A lysine stands among the leucines on one helix of the target, placing a positive charge beside a hydrophobic patch. The target is a UPF0033 domain-containing protein from Catenovulum, possibly just one domain of it, and the binder is a nanobody.

Target sequence: MRFSLDSTGQMCPMPLLNLKLLLKNCKTGDTIEQSITDKTSLKDIPAWLENKGHQVEIIEKSDGTYLIKSLIL

Starting nanobody: EVQLVESGGGLVQPGGSLRLSCAASGSTFSSFAGAWYRQAPGKGRELVAGINTRGGTNYADSVKGRFTISRDNAKNTLYLQMNSLRPEDTAVYYCAFAKLSGGSGPDIEYWGQGTLVTVSS

A model of the two together, with the target as the first chain:
Amino acid sequence: MRFSLDSTGQMCPMPLLNLKLLLKNCKTGDTIEQSITDKTSLKDIPAWLENKGHQVEIIEKSDGTYLIKSLIL
Amino acid sequence: EVQLVESGGGLVQPGGSLRLSCAASGSTFSSFAGAWYRQAPGKGRELVAGINTRGGTNYADSVKGRFTISRDNAKNTLYLQMNSLRPEDTAVYYCAFAKLSGGSGPDIEYWGQGTLVTVSS
């Protein structure tokens, strides 16, 4: 399943808390695309995901937002 | 024992106001972010408003200009002022306190039991 989460405009730690809530509905093989603008979350979310064993990729968009793509393992 | 007790929910007509409170006991939460979430029947739990430890706030687009989150660290209490209520705001409202470190540190989060807000004529 592919999930999207719009966290643009949110400040740390709200993007991560929302990600954790969404993850409760995810299974191995699901993907999440989370949009953020907060620079602290840009550091914290990938670190948290990798520590839980998930794969993560960060894409910077032309409008200055970041897309965090994760594969749930 | 940590407890979060929400209050202030109820039945209100469209256009009305309610103030939700979340009293926390059993620990202090000045170093925790606070949040209000809501869950309508058949829907997922969604962020309504958040307040970080420095007092910065954020709101869902659907509630901007109508809802105000605040906290009183001396009373260990989180508030949500809800004005200009609409039927779409009908949901169970949950308070949360979270301290999330990112990376390998422990995640700490507490959730209340929820308070029902019904907006109906």
């Amino acid at each position: 399943m592919r999930f999207s989460l719009d966290s643009t405009g949110q400040m740390c730690p709200m993007p991560l808390l929302n990600l954790k809530l969404l993850l409760k509905n995810c299974k191995t093989g699901d993907t999440i695309e989370q949009s953020i603008t907060d620079k602290t979350s840009l550091k914290d979310i990938p670190a948290w995901l990798e520590n839980k064993g998930h794969q993560v990729e960060i894409i910077e968009k032309s409008d200055g937002t970041y897309l965090i793509k994760s594969l749930i393992l | 024992e940590v407890q979060l007790v929400e209050s202030g929910g109820g039945l209100v007509q469209p256009g009305g106001s309610l103030r939700l409170s979340c009293a926390a006991s059993g620990s202090t939460f000045s170093s925790f972010a606070g949040a209000w979430y809501r869950q309508a029947p058949g829907k997922g739990r969604e962020l309504v408003a958040g307040i970080n430890t420095r007092g910065g706030t954020n709101y869902a687009d659907s509630v901007k200009g109508r809802f105000t989150i605040s906290r009183d660290n001396a009373k260990n209490t989180l508030y949500l002022q809800m004005n200009s209520l609409r039927p779409e705001d009908t949901a169970v409202y949950y308070c949360a306190f979270a301290k999330l470190s990112g990376g390998s540190g422990p995640d700490i989060e507490y959730w209340g039991q929820g308070t029902l807000v019904t907006v109906s004529s």

All structures here are computed, as is the direction of every change in binding, and none has been checked by experiment. Residues are numbered sequentially along each chain.

At the start, that lysine, target Lys20, forms salt bridges with Asp107 and Glu109 in the binder's CDR3 loop. Binder Leu100 rests on target Pro13, Leu16 and Leu17, while framework residues Tyr37, Leu47 and Trp111 together cover target Met14, Leu17, Asn18 and Leu21. Each variant carries substitutions in the binder and is compared with the reference, the best design so far, initially the starting nanobody.

What does Thr57Met/Gly103Ser do, given that Thr57 in CDR2 grazes target Met11 and the backbone of Gly103 in CDR3 hydrogen-bonds to target Asn51? Predicted affinity stays about level, and the reference is kept. Met57 still only grazes the target, while Ser103 loses the hydrogen bond and brushes target Ala47. That bond appears to matter little in this pose.

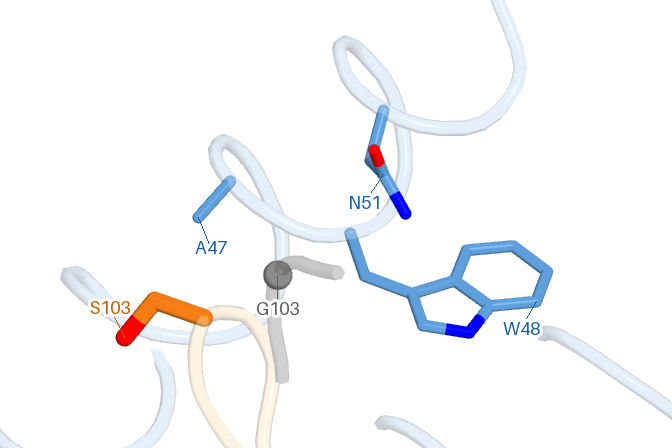
Gly103Ser near target Ala47, Trp48 and Asn51, with the old residue gray, the new side chain orange and target residues blue. Here and below, any dashes link polar atoms that lie close in one sampled model; the text goes by what most predictions agree on, which may be fewer bonds.

In CDR3, Gly102 lightly touches target Leu16, Asp44 and Trp48, and Asp107 pairs with target Lys20 and hydrogen-bonds to Trp48. How does Gly102Pro/Asp107Met fare? It is expected to hurt and is dropped. No reliable pose emerges, but methionine cannot form the salt bridge, and proline may restrict the loop's shape.

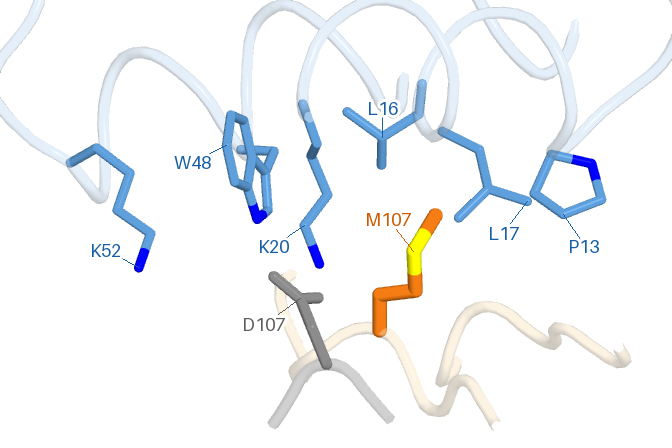
Asp107Met, with target residues including Lys20, Trp48 and Lys52.

Asn58 in CDR2 lies against target Gln10, and Ala98 in CDR3 just reaches target Leu17. What follows from Asn58Asp/Ala98Asp? Predicted affinity rises, and this variant becomes the reference. Asp58 hydrogen-bonds to the backbone of target Met11 and sits against Met14, while Asp98 contacts target Leu17 and forms a salt bridge with Lys20.

The pose also shifts. Binder Leu47 gains contact with target Leu17, and binder Asp107 settles against target Trp48 and pairs with Lys52. Binder Ala35 loses its packing with target Met14, and binder Tyr37 gives up its packing with target Leu17 and its hydrogen bond to Asn18. Carboxylates suit both backbone amides and lysines, so either substitution could account for the gain.

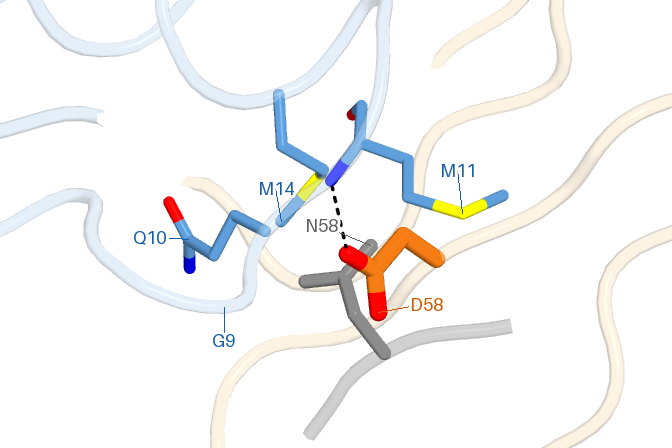
Asn58Asp beside target Gly9, Gln10, Met11 and Met14.

What about Gly50Asn/Thr57Leu in CDR2, where Gly50 skims target Pro13 and Met14 and Thr57 now makes no lasting contact? The predicted loss is large, and the reference stands. The complex cannot be modelled with confidence. One possibility is that position 50 lies too close to the target to accept a side chain.

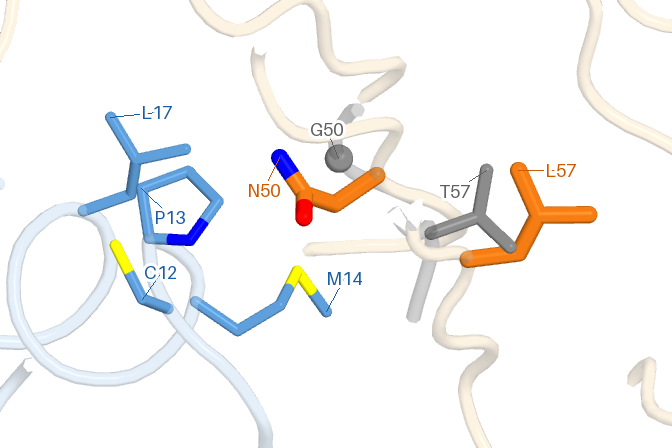
Gly50Asn/Thr57Leu, with target Cys12, Pro13, Met14 and Leu17.

Asp58 holds the backbone of target Met11 and contacts Met14, while Leu100 covers target Leu16 and Leu17. How does Asp58Met/Leu100Phe compare? It scores far below the reference and is set aside, with no dependable pose. Methionine lacks the oxygens that accept the hydrogen bond, and phenylalanine may fit poorly against the leucines; the two effects cannot be separated.

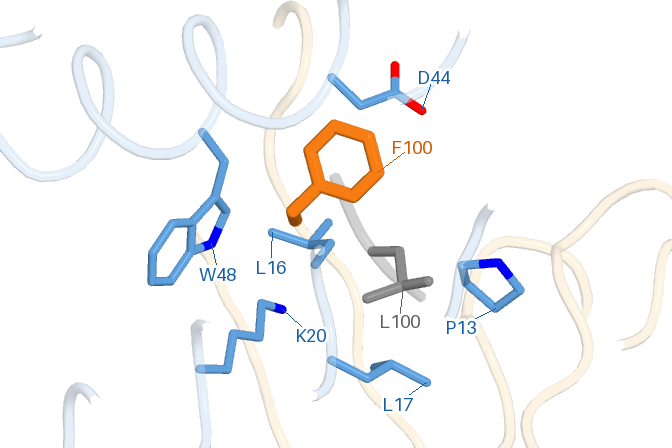
Leu100Phe, with target residues including Pro13, Leu16 and Leu17.

What happens with Asp58Asn/Ile108Tyr, which changes the same partner of target Met11 and a CDR3 residue with no stable contact? Predicted affinity falls sharply, so Asp58 and Ile108 stay. The pose is uncertain. Asparagine has nearly the shape of aspartate, which hints that charge matters at position 58, although Tyr108 could instead be disturbing CDR3.

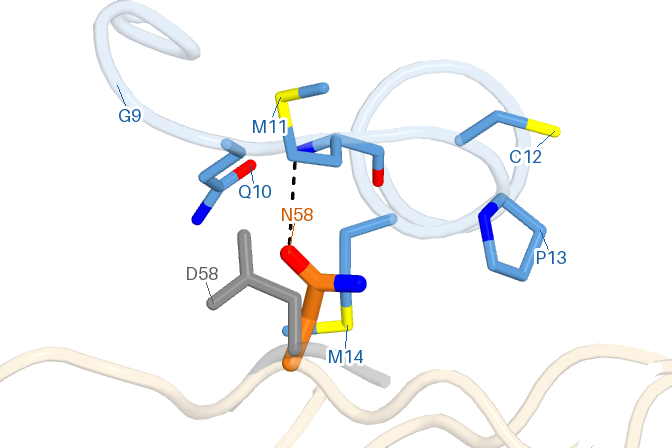
Asp58Asn beside the target stretch from Gly9 to Met14.

Asp98 touches target Leu17 and pairs with Lys20, while Ser104 in CDR3 brushes target Asn51. Where does Asp98Phe/Ser104Gly lead? It is expected to hurt badly and is not kept. No trustworthy pose is available, but a missing salt bridge, a bulky ring or a floppier loop could each contribute.

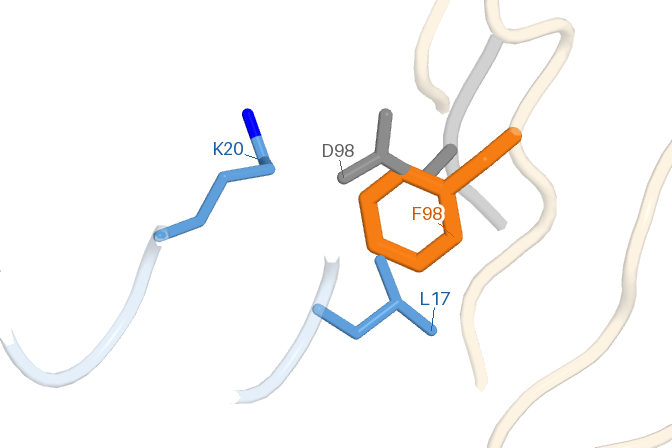
Asp98Phe, with target Leu17 and Lys20.

How does Gly50Phe/Ser104Glu do, when Gly50 only skims target Pro13 and Met14, and Ser104 target Asn51? It brings a large predicted loss and no settled pose, leaving the reference unchanged. Crowding at position 50 would fit both this result and the one with asparagine, though neither substitution is tested alone.

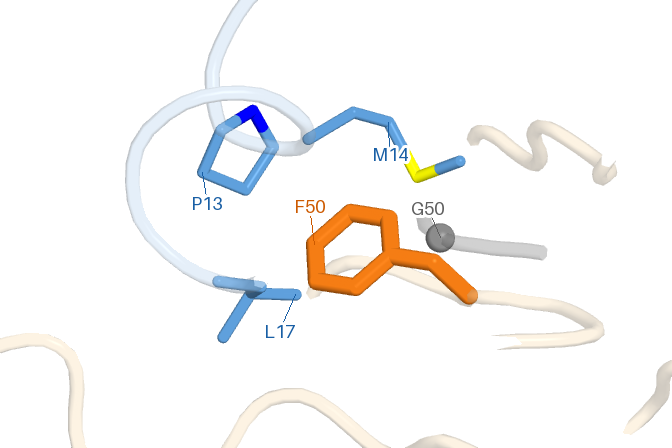
Gly50Phe, with target Pro13, Met14 and Leu17.

Asp58 bonds to the backbone of target Met11, and Gly103 uses its own backbone to bond to target Asn51. What comes of Asp58Tyr/Gly103Tyr? It is predicted to diminish binding greatly and is discarded. With the pose unresolved, the cause is open: the carboxylate may be missed, or the rings may not fit.

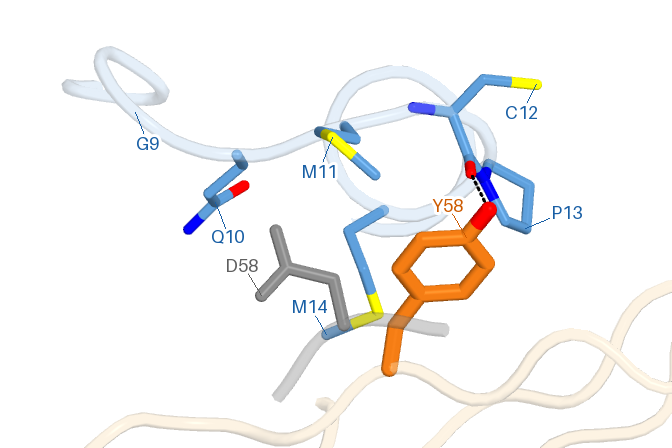
Asp58Tyr, with target residues including Gln10, Met11 and Met14.

In CDR3, Ser101 makes glancing contact with target Trp48, as Ser104 does with target Asn51. What is the effect of Ser101Asp/Ser104Lys? It is predicted to boost binding and becomes the reference. Asp101 has no lasting contact, but Lys104 lies along target Asn51, and the backbone of binder Gly105 gains a hydrogen bond to target Lys52. Binder Gly103 loses its bond to target Asn51, and binder Asp107 its bond and packing with target Trp48. Lysine's long chain may help reseat the loop, though Asp101 could also shape it.

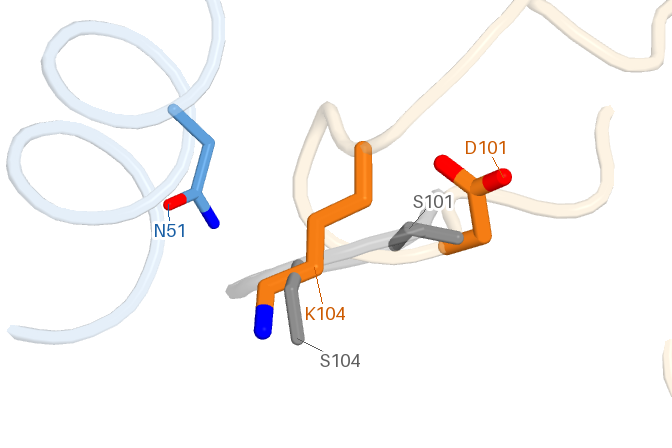
Ser101Asp/Ser104Lys, with target Asn51.

What does Ile51Phe/Tyr59Ile bring to CDR2, where Ile51 grazes target Pro13 and Tyr59 grazes target Gln10 and Met14? It scores about even with the reference, which is retained. Phe51 and Ile59 stay in light contact with target Pro13 and Met14 respectively, and binder Asp107 regains its hold on target Trp48. Both positions seem peripheral enough to tolerate these changes.

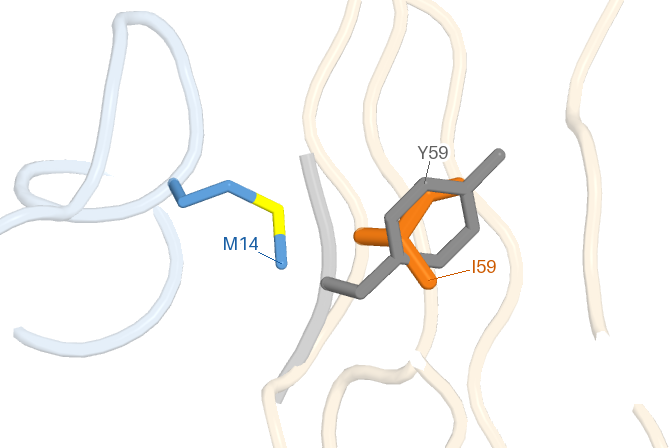
Tyr59Ile beside target Met14.

Asp58 still bonds to target Met11, and the Gly105 backbone to target Lys52. How does Asp58Trp/Gly105Gln turn out? Predicted affinity falls steeply, and neither substitution is kept. Trp58 rests on target Gln10 and Met14 without the hydrogen bond, and Gln105 merely brushes target Asn51. Binder Leu100 gains target Pro13, but binder Lys104 no longer packs against target Asn51. The added packing probably cannot replace two hydrogen bonds.

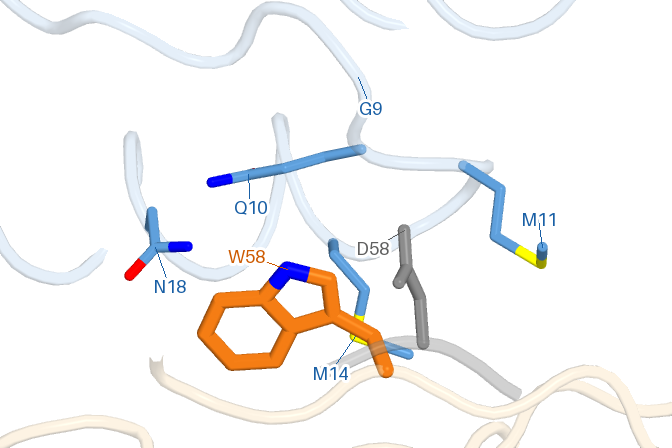
Asp58Trp, with target residues including Gln10, Met11 and Met14.

Binder Ile51 just reaches target Pro13, and the Gly102 backbone now hydrogen-bonds to target Asn51. What of Ile51Thr/Gly102Ala? It is expected to help and becomes the reference. Thr51 keeps the same light touch, Ala102 makes no stable contact, and binder Asn52 loses a hydrogen bond to the backbone of target Cys12. The contacts do not explain the gain.

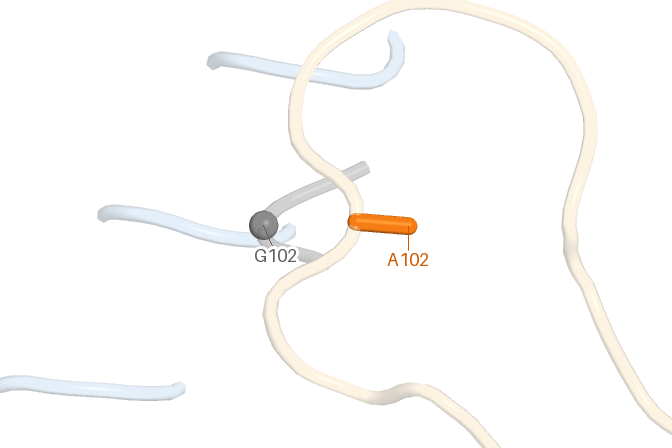
Gly102Ala, with the old binder laid onto the new pose and no target residue close enough to draw.

In CDR3, Lys99 has no lasting contact and Pro106 skims target Lys52. Where does Lys99Arg/Pro106Asp land? It scores far below the reference and is dropped. Neither new residue engages the target. Binder Asn52 recovers its bond to target Cys12, but the binder's Gly103 and Gly105, both backbone-bonded to target Lys52 in the reference, let go, and Lys104 loses its packing on target Asn51. Proline's rigid ring may have been holding this turn in place.

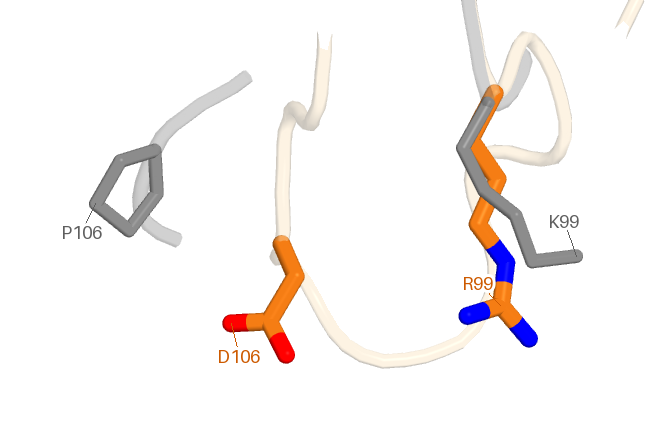
Lys99Arg/Pro106Asp, with the old binder overlaid on the new pose and no target residue in range.

What follows from Ala35Gly/Leu100Lys, when Ala35 in CDR1 lightly touches target Leu17 and Leu100 covers target Leu16 and Leu17? The result is a large predicted loss, so the reference stands. Gly35 has no stable contact, and Lys100 keeps target Leu16 but trades Leu17 for a salt bridge with Asp44. Binder Glu109 loses its pairing with target Lys20, although binder Asn52 and Asp107 regain target Cys12 and Trp48 respectively. A charged side chain may cover the leucine patch poorly, and Gly35 could share the blame.

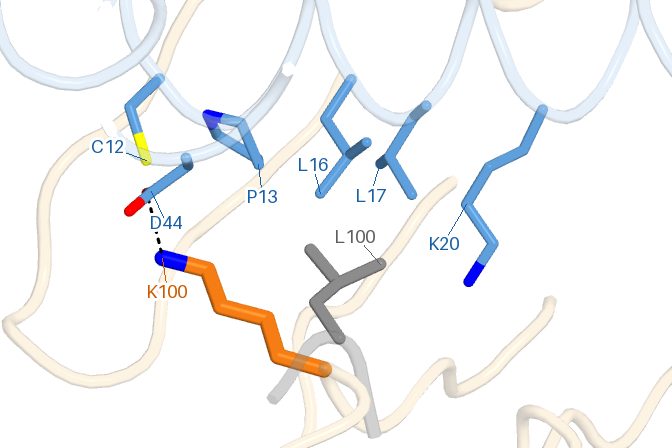
Leu100Lys, with target residues including Leu16, Leu17, Lys20 and Asp44.

How does Ser31Lys/Leu100Ile fare, changing a CDR1 residue with no lasting contact and that same partner of target Leu16 and Leu17? It is predicted to diminish binding greatly and is set aside. Lys31 stays unengaged, while Ile100 touches both leucines and adds target Pro13. Binder Asn52 again bonds to target Cys12, but binder residues 103 to 105 lose their grip on target Asn51 and Lys52. With phenylalanine and lysine also appearing in losing variants, leucine's particular shape may matter, though no variant isolates it.

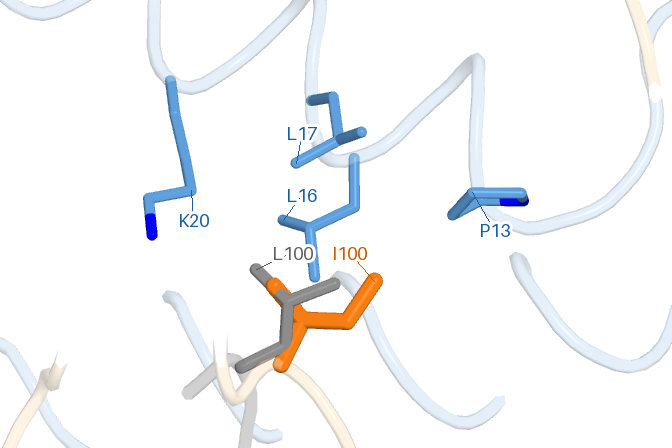
Leu100Ile, with target Pro13, Leu16, Leu17 and Lys20.

Ser30 in CDR1 makes no stable contact, and Pro106 grazes target Lys52. What does Ser30Asp/Pro106Asp do? It is expected to hurt badly and is not kept. Asp30 finds no partner. The Asp106 backbone bonds to target Lys52, but binder Gly103 loses its own bond there, and binder Asp58 loses packing against target Met11. A rearranged CDR3 turn is again a plausible cause.

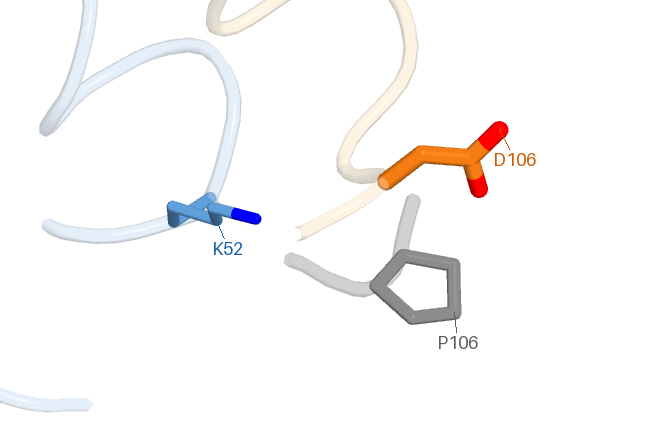
Pro106Asp beside target Lys52.

What about Thr28Asp/Pro106Asp, where Thr28 in CDR1 has no lasting contact and Pro106 brushes target Lys52? Predicted affinity falls sharply, and the reference is unchanged. Neither aspartate engages the target. Binder Gly103 loses its bond to target Lys52, and binder Asp58 and Lys104 lose packing on target Met11 and Asn51 respectively. Three large losses with different partners point to Pro106Asp as the likely cause.

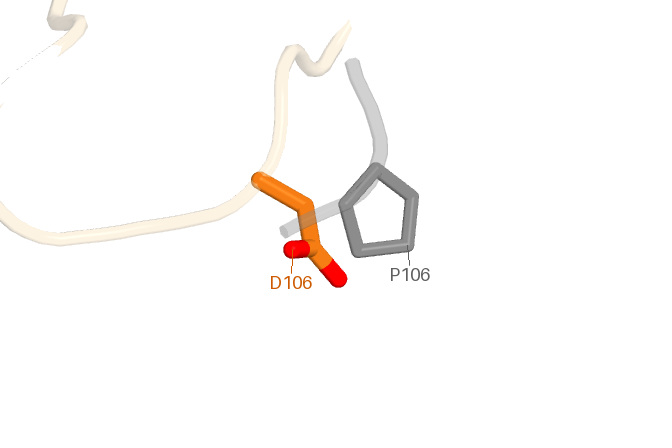
Pro106Asp, with the old binder superimposed on the new pose and no target residue near enough to show.

The best design overall is Ile51Thr/Asn58Asp/Ala98Asp/Ser101Asp/Gly102Ala/Ser104Lys. It scores far above the starting nanobody, and its interface is modelled with confidence.

Final nanobody: EVQLVESGGGLVQPGGSLRLSCAASGSTFSSFAGAWYRQAPGKGRELVAGTNTRGGTDYADSVKGRFTISRDNAKNTLYLQMNSLRPEDTAVYYCAFDKLDAGKGPDIEYWGQGTLVTVSS

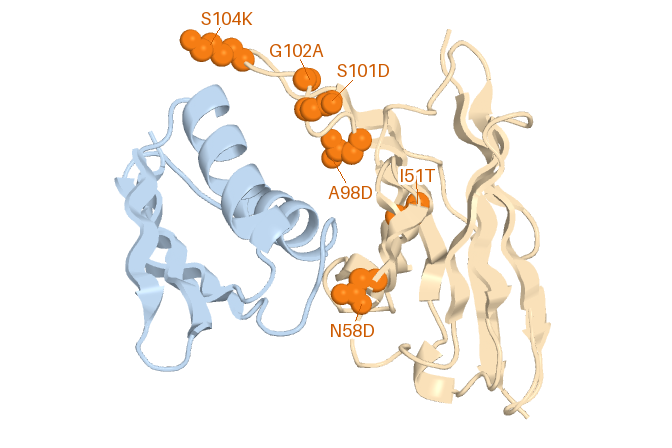
The final complex, with the target pale blue, the binder pale orange and side chains that differ from the start as orange spheres.

The predictions favor a binder that covers the target's hydrophobic patch and meets its lysines with acidic side chains. Binder Leu47, Leu100 and Tyr37 supply nonpolar surface over target Met14, Leu16, Leu17 and Leu21. Binder Asp98, Asp107 and Glu109 surround target Lys20, with the latter two also reaching target Lys52 and Lys24 respectively. Position 58 is best served by aspartate, bonded to the backbone of target Met11. In CDR3, Gly103 and Gly105 offer their backbones to target Lys52 while Lys104 lies on target Asn51, a turn that Pro106 probably supports.

Since substitutions come in pairs, the warnings are inferences. The predictions disfavor adding bulk at binder Gly50, removing the carboxylates at 58, 98 or 107, exchanging Leu100 even for its isomer, and putting aspartate in place of Pro106.